Student: How does a nanobody grip a mostly helical surface where leucines and isoleucines lie among charged and polar side chains? The target is an ATPase from Nitrospiraceae, possibly just one domain of it.

Target sequence: MTIVVIGPETLRLGFESGGAEFVSTDTPQEALQRVLESSSKEGVGILLVASMFAQPIQTELDLIRATRPLPLILEIPDFEVKPREQSEWLSSITAIFGIKVS

Starting nanobody: QVQLQESGGGLVQAGGSLRLSCAASGNTSGIILTGWYRQAPGKEREFVASIFITGFTLYADSVKGRFTISRDNAKNTVYLQMNSLKPEDTAVYYCAVLDAAARNYEDFYDYWGQGTQVTVSS

Folding the sequences together gives this model.
């Protein structure tokens, strides 16, 4: 299974360093489009959506969550912080959910 | 179970308009998302537009401003109004739905229509 991160470009370095695939987005509408596209790919286990984009589309995300067991759609806390903290947060998520990042 | 039937395709000159319909029948009460996709010969199927039960709409960049997706709940039909058509829009157009009542998770979308051909001549 893979982890896909959907968010602003500022998150790329930290999350890719932790082994996630990264998809850059600029708006909540683009983020939802990327969620639909990523949900259609085989092997995606977790979608991590930046909170700034997830909040305006929570109802739509909840509808998707209610219809499918995977992928898990989670929000990333807003970080102003170093890529190392983002990578460490990702490692915690993978450990909690028992998911191998490849 | 849901059955989908696309209609409204055809041959049109560049700059023209078509309206596609995706009529849903069967147990439609669980449909939460309807999308339009298209596939040109030799190309992968690509996203065009979608509409959630909430009314939230999405468009591919290549069609923004030209195409409009809408839903008529009384008719269980989703429409794709296609204006300012270009030869690049030539493809078979498919509709697909995400259905909360379905239990088969092999594909993200639970049901697909058979497609309708759109041909835009220059």
């Amino acid at each position: 299974m893979t982890i896909v991160v959907i968010g602003p470009e500022t998150l790329r370095l930290g999350f890719e360093s932790g082994g996630a695939e990264f998809v850059s987005t600029d708006t909540p509408q683009e983020a939802l489009q990327r969620v639909l596209e990523s949900s259609s790919k085989e092997g995606v286990g977790i979608l991590l959506v930046a909170s700034m984009f997830a909040q305006p589309i929570q109802t739509e995300l909840d509808l998707i969550r209610a219809t499918r067991p995977l992928p898990l759609i989670l929000e990333i806390p807003d970080f102003e912080v170093k890529p190392r903290e983002q990578s460490e947060w990702l490692s915690s998520i993978t450990a909690i959910f028992g998911i191998k990042v490849s | 179970q849901v059955q989908l039937q696309e209609s409204g395709g055809g041959l049109v000159q560049a700059g023209g308009s078509l309206r596609l319909s995706c009529a849903a029948s069967g147990n439609t009460s669980g449909i939460i998302l309807t999308g339009w996709y298209r596939q040109a010969p030799g190309k992968e199927r690509e996203f065009v537009a979608s509409i959630f039960i909430t009314g939230f709409t999405l468009y591919a960049d290549s069609v923004k401003g030209r195409f409009t997706i809408s839903r008529d709940n009384a008719k269980n039909t989703v429409y794709l109004q296609m204006n300012s058509l270009k030869p690049e829009d030539t493809a078979v157009y498919y509709c697909a739905v995400l259905d909360a009542a379905a239990r088969n998770y092999e594909d993200f979308y639970d049901y697909w229509g058979q497609g309708t051909q759109v041909t835009v001549s220059s």

Tutor: It has to cover the greasy patches without stranding the polar groups. Here the target offers Leu32, Leu36, Leu63 and Ile64, bordered by Glu60 and a loop carrying Arg68 and Pro69. Numbering is sequential along each chain, and every mutation is in the nanobody. All structures and binding effects come from a model's predictions, not from measurement.

Student: Is the Leu33Tyr + Asp107Ala + Tyr109Arg variant predicted to bind more strongly than the starting design?

Tutor: No, more weakly, so the start remains the running best. Tyr33 still meets target Leu36, but Ala107 lacks the backbone hydrogen bond to target Arg68, and Arg109 finds no steady partner. Binder Phe108 also leaves target Leu36 and Ser39. No single mutation can be blamed.

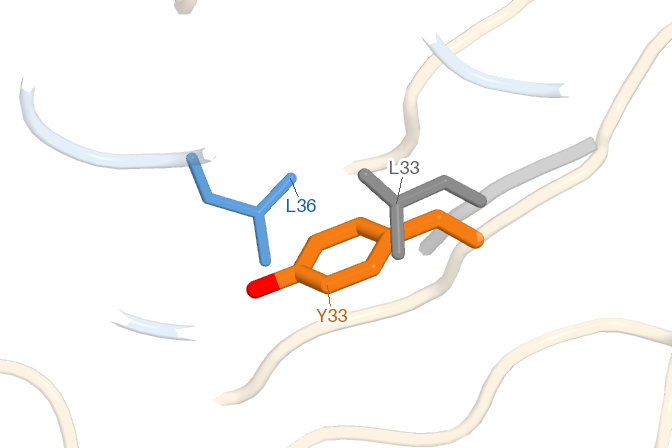
Leu33Tyr beside target Leu36, with the old side chain gray, the new one orange and the target blue. Each close-up shows one of several predicted models, with close polar atoms joined by dashes; some don't hold up in repeat predictions, and the text doesn't count them.

Student: True or false: Ile32Leu + Thr57Lys + Phe108Leu is predicted to bind less tightly than the running best.

Tutor: False; binding is roughly equal, and nothing is carried forward. The binder's new Leu32 keeps target Leu63 but loses Thr67, and Lys57 has no steady contact. Leu108 gives up packing against target Ser39, Ser40 and Arg68, while retaining Leu36 and the backbone hydrogen bond to Arg68.

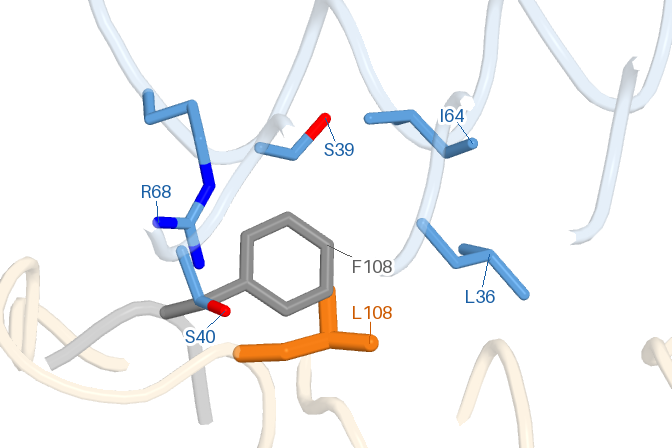
Phe108Leu with target Leu36, Ser39, Ser40, Ile64 and Arg68.

Student: Does Phe52Asn + Tyr105Leu + Asp107Thr give the target a stronger predicted partner?

Tutor: No, a far weaker one, which the model cannot place reliably. Binder Phe52 had covered target Leu32, Leu36, Glu60 and Ile64, while Tyr105 and Asp107 held the Arg68 loop. A small polar amide probably suits that greasy center poorly, but the mutations cannot be separated.

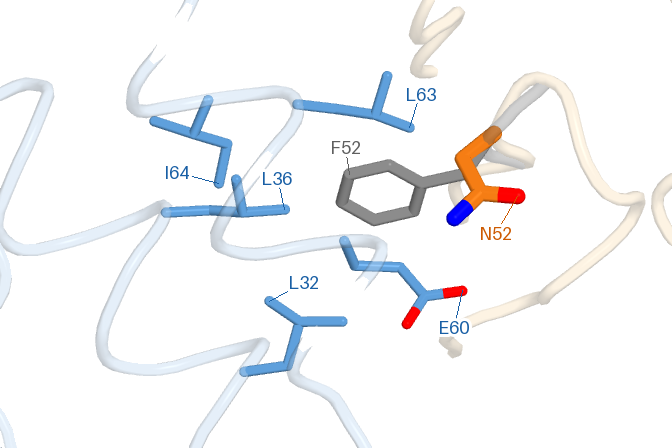
Phe52Asn laid onto the earlier pose, with target Leu32, Leu36, Glu60, Leu63 and Ile64.

Student: Is Ala102Ser worse at binding in the model?

Tutor: No, it is comparable, and is not kept. Neither side chain touches the target consistently, so the added hydroxyl seems to have nothing to do.

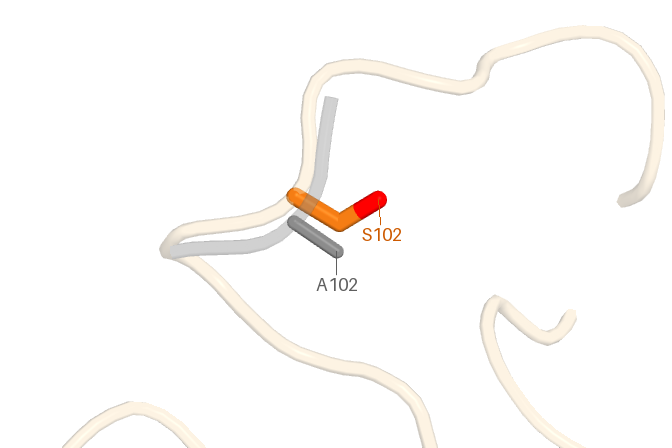
Ala102Ser, with no target residue close enough to draw.

Student: Does Phe56Trp weaken or strengthen the predicted association?

Tutor: It weakens it. Tryptophan meets the same target residues as phenylalanine: Gln29, Leu32, Ile57 and Glu60. The contacts don't explain the loss, though the larger ring may fit awkwardly.

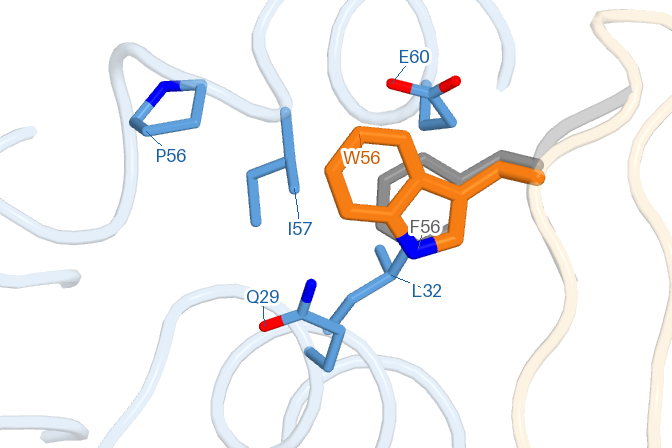
Phe56Trp with target Gln29, Leu32, Pro56, Ile57 and Glu60.

Student: If we make Phe56Leu, do we lose predicted affinity?

Tutor: No, we gain it, and this becomes the running best. Leucine lets go of target Gln29 and Ile57 but stays against Leu32 and Glu60. With leucine ahead of phenylalanine and tryptophan behind, I infer that this spot in CDR2 favors a compact hydrophobic side chain.

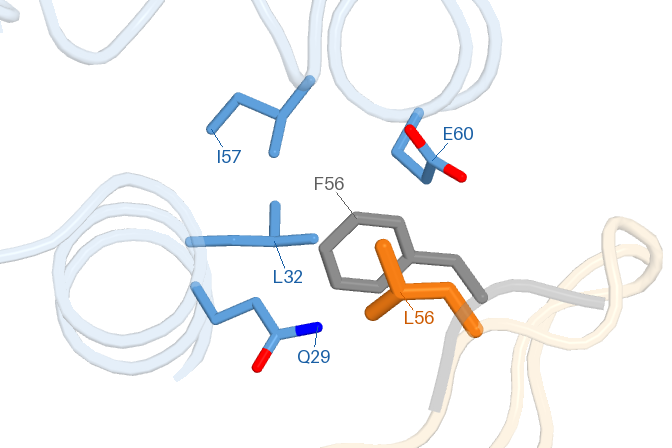
Phe56Leu with target Gln29, Leu32, Ile57 and Glu60.

Student: Is Thr54Phe + Leu56Asp + Tyr105Trp a stronger predicted binder than the running best?

Tutor: No, far weaker. Phe54 reaches target Leu63 but cannot make threonine's hydrogen bond to Glu60, and Asp56 puts a negative charge beside that same glutamate. Trp105 keeps target Pro69 but loses Arg68, and binder Phe52 slips off Leu36 and Ile64. Repulsion and the lost bond plausibly both contribute.

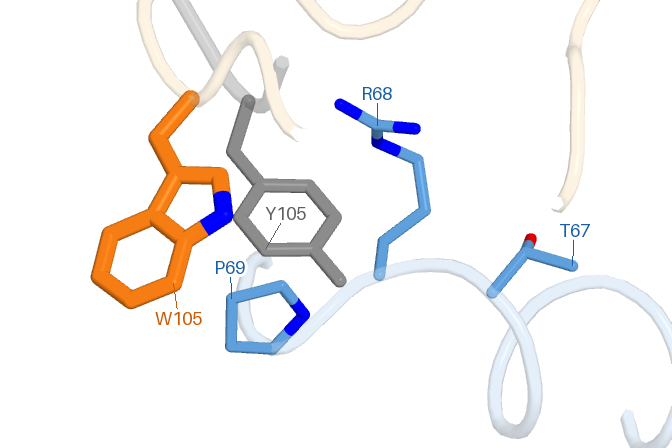
Tyr105Trp with target Thr67, Arg68 and Pro69.

Student: True or false: Phe52Trp binds less tightly in the model.

Tutor: True, it binds less tightly. Trp52 keeps the same partners, but binder Leu56 loses target Leu32, and binder Leu58 loses target Leu36. The bulkier ring seems to disturb its neighbors' packing.

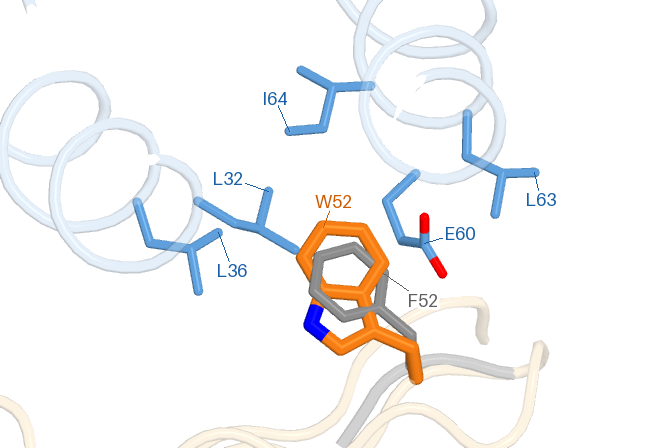
Phe52Trp with target Leu32, Leu36, Glu60, Leu63 and Ile64.

Student: Would Phe108Thr be expected to give the target a stronger partner?

Tutor: Yes, and it becomes the running best. The ring in CDR3 lay against target Leu36, Ser39, Ile64 and Arg68. Threonine still touches Leu36 and hydrogen-bonds to its backbone and to Ser40, which may suit this polar edge. Binder Tyr105 now supplies a backbone hydrogen bond to target Arg68 in place of residue 108, while binder Asp110 loses its salt bridge to that arginine.

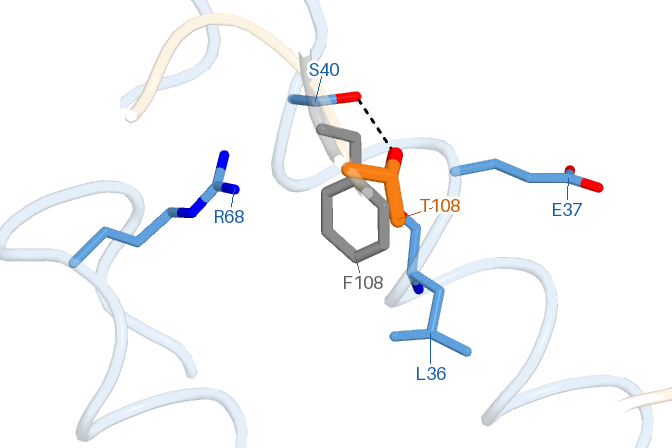
Phe108Thr with target Leu36, Glu37, Ser40 and Arg68, the old binder laid onto the new pose.

Student: Is Leu33Ala predicted to be worse at binding?

Tutor: Yes, worse. Alanine no longer reaches target Leu36, and binder Thr108 loses its hydrogen bond to that residue's backbone. The CDR1 leucine probably both covers the patch and steadies the nearby packing.

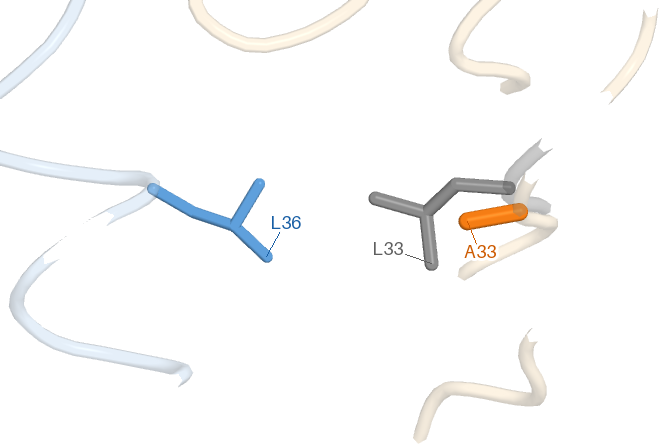
Leu33Ala beside target Leu36.

Student: Does Ser29Arg + Leu98Met + Thr108Phe weaken or strengthen the modelled association?

Tutor: It weakens it, and the pose shifts. Arg29 finds no steady partner, while Met98 extends from target Thr67 to Ile64 and Arg68. Phe108 trades threonine's hydrogen bonds for wider packing and a backbone bond to target Arg68. Restoring the ring may be the cost, though it is not isolated here.

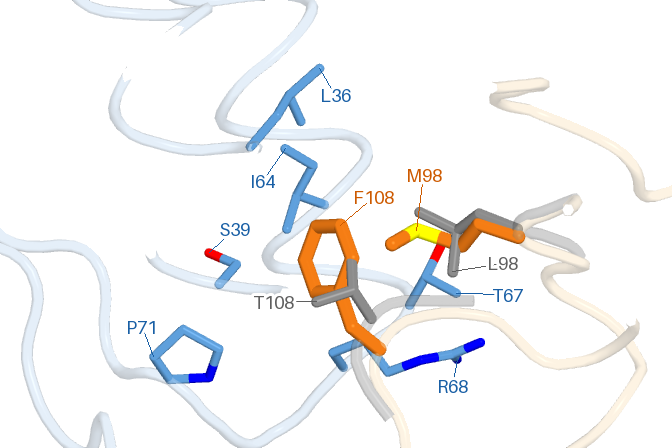
Thr108Phe and Leu98Met with target Leu36, Ser39, Ile64, Thr67 and Arg68, the old binder laid onto the new pose.

Student: If we make Ala100Arg + Ala102Ser + Thr108Leu, does predicted affinity fall?

Tutor: No, it rises, and all three join the running best. Arg100 only grazes target Leu63, Ala66 and Thr67, while Ser102 now rests on Thr67. Leu108 gives up threonine's hydrogen bonds, keeps target Leu36 and takes back the backbone bond to Arg68 from binder Tyr105. Ala102Ser was neutral alone earlier, but the credit here cannot be divided.

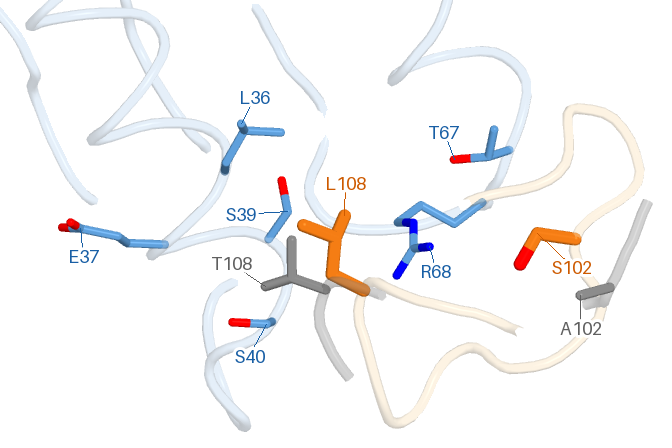
Thr108Leu and Ala102Ser with target Leu36, Ser40, Thr67 and Arg68.

Student: Is Leu108Phe a stronger binder in the model?

Tutor: No, weaker. The ring adds packing against target Ser39, Ile64 and Arg68, and binder Asp110 regains its salt bridge. However, the backbone bond from residue 108 to Arg68 goes, and binder Thr54 leaves target Thr59. Bulk here may alter how the whole nanobody sits.

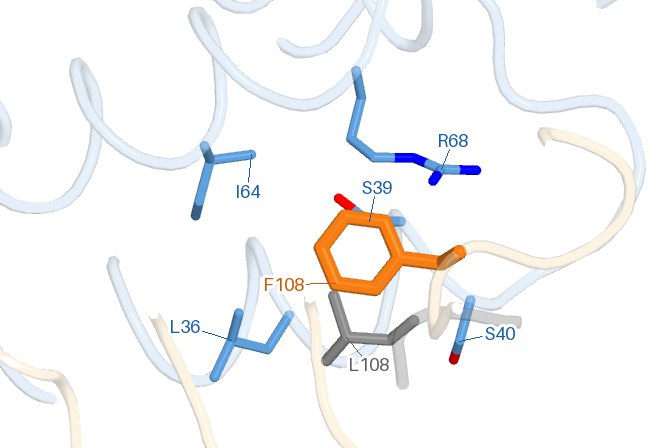
Leu108Phe with target Leu36, Ser39, Ser40, Ile64 and Arg68.

Student: True or false: Leu56Phe + Tyr105His + Leu108Phe is expected to bind less tightly.

Tutor: True, far less tightly. Both phenylalanines touch more of the target, and His105 keeps target Pro69 while swapping packing on Arg68 for a hydrogen bond. Binder Thr54 stops packing against target Thr59 and Glu60. Each phenylalanine has already trailed leucine in a single swap, so histidine's share is unclear.

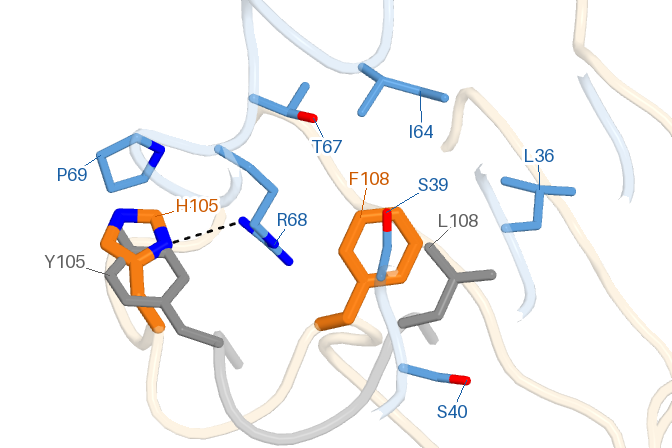
Leu108Phe and Tyr105His with target Leu36, Ser39, Ile64, Arg68 and Pro69.

Student: Does Ser50Met + Leu58Asp + Tyr105Trp make a stronger predicted partner?

Tutor: No, a weaker one. Where serine only brushed target Leu36, Met50 lies against Leu32, Gln33 and Leu36. Trp105 keeps the target loop and adds a hydrogen bond to the Thr67 backbone. But Asp58 keeps only target Gln29, losing Leu32 and Gln33, and a carboxylate replacing that hydrophobic cover may outweigh the additions.

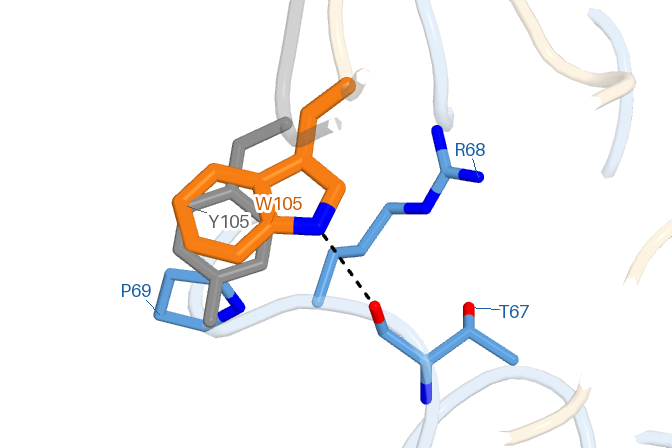
Tyr105Trp with target Thr67, Arg68 and Pro69.

Student: Is Leu108Trp computed to be worse at binding?

Tutor: Yes, worse. Tryptophan keeps the backbone bond and spreads over target Ser39, Ser40, Ile64 and Arg68, but abandons Leu36. Binder Asp110's salt bridge returns, again in a weaker design. A large aromatic appears to be a poor fit here.

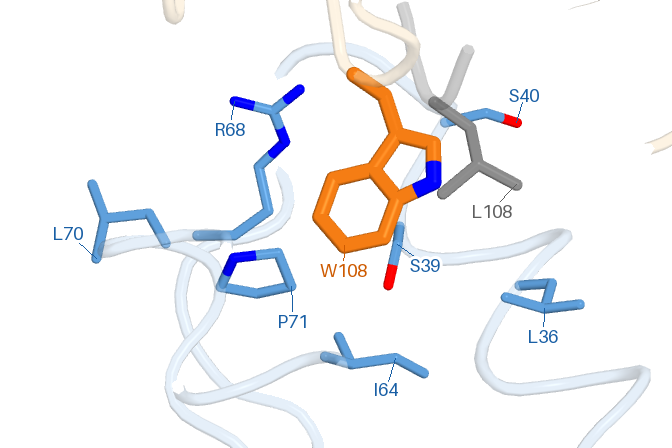
Leu108Trp with target Leu36, Ser39, Ser40, Ile64 and Arg68.

Student: Does Asp107Asn weaken or strengthen the predicted association?

Tutor: It does neither, so aspartate stays. The backbone hydrogen bond to target Arg68 survives, which suggests that the negative charge matters little.

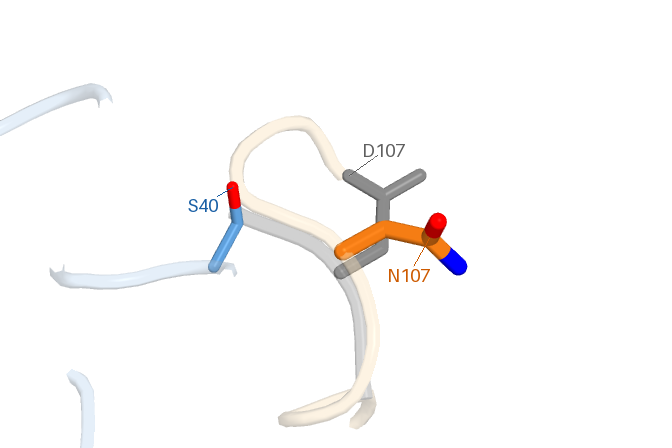
Asp107Asn near target Ser40.

Student: If we make Asn104Gln, do we lose affinity in the model?

Tutor: No, affinity is about unchanged, and asparagine stays. Both amides only skim target Arg68, so the extra length seems to reach nothing useful.

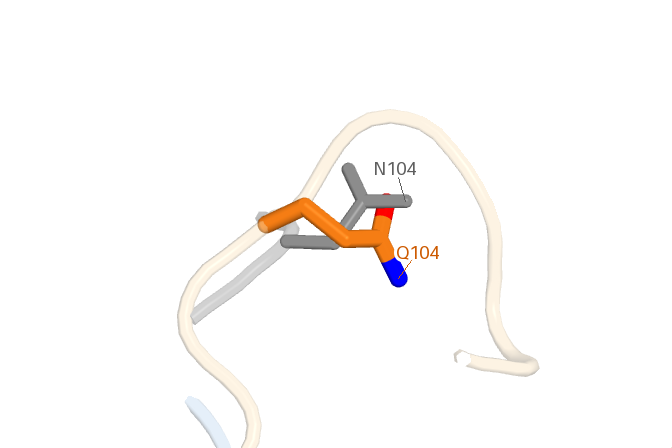
Asn104Gln, with no target residue close enough to draw.

Student: Is Arg100Pro predicted to bind more strongly than the running best?

Tutor: No, more weakly. Proline settles against target Thr67, which arginine only grazed, but binder Leu108 loses its backbone bond to target Arg68. Proline's rigid ring may bend CDR3 unfavorably, so this need not mean that arginine's charge is important.

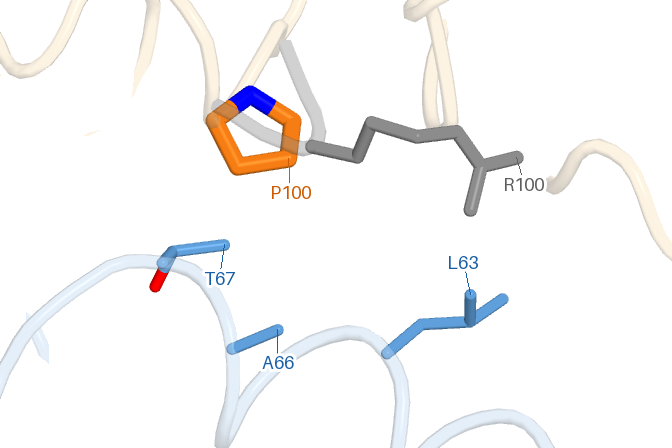
Arg100Pro with target Leu63, Ala66 and Thr67.

Student: Which design is best overall?

Tutor: The one carrying Phe56Leu + Ala100Arg + Ala102Ser + Phe108Leu relative to the start. Its predicted binding is far better, and its interface is modelled with confidence.

Final nanobody: QVQLQESGGGLVQAGGSLRLSCAASGNTSGIILTGWYRQAPGKEREFVASIFITGLTLYADSVKGRFTISRDNAKNTVYLQMNSLKPEDTAVYYCAVLDRASRNYEDLYDYWGQGTQVTVSS

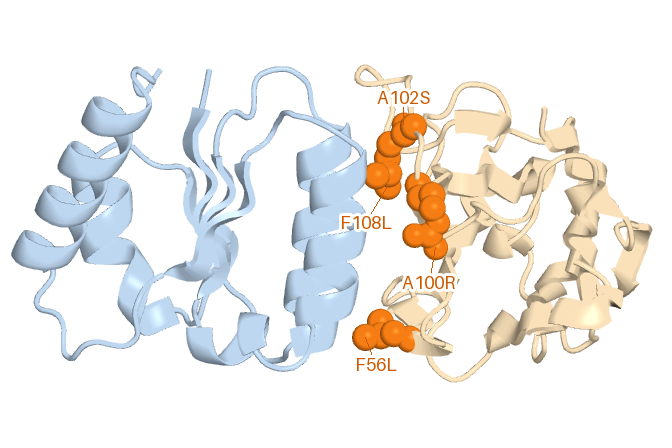
The whole final complex, with the target pale blue, the binder pale orange and side chains that differ from the start as orange spheres.

Student: So what does this target want from a binder?

Tutor: The predictions favor well-fitted hydrophobic cover over the target's Leu32, Leu36 and Ile64. On the binder, that means phenylalanine at 52 and leucine at 33, 56 and probably 58, with Ile32 and Ile53 against target Leu63. Position 108 does best with a modest side chain touching target Leu36, such as leucine or threonine.

Around that core, the favored design hydrogen-bonds to target Glu60 through Thr54 and rests Leu98 and Ser102 on target Thr67. It holds the target's Arg68 loop with Tyr105 and with backbone hydrogen bonds from positions 107 and 108.

The predictions disfavor tryptophan at binder position 52, large aromatics at 56 and 108, alanine at 33 and proline at 100. Aspartate at 56 or 58 also looks risky, though each appears only alongside other mutations. Extra contacts, even a salt bridge to target Arg68, are worth little in these models if they come with a side chain too bulky for its place.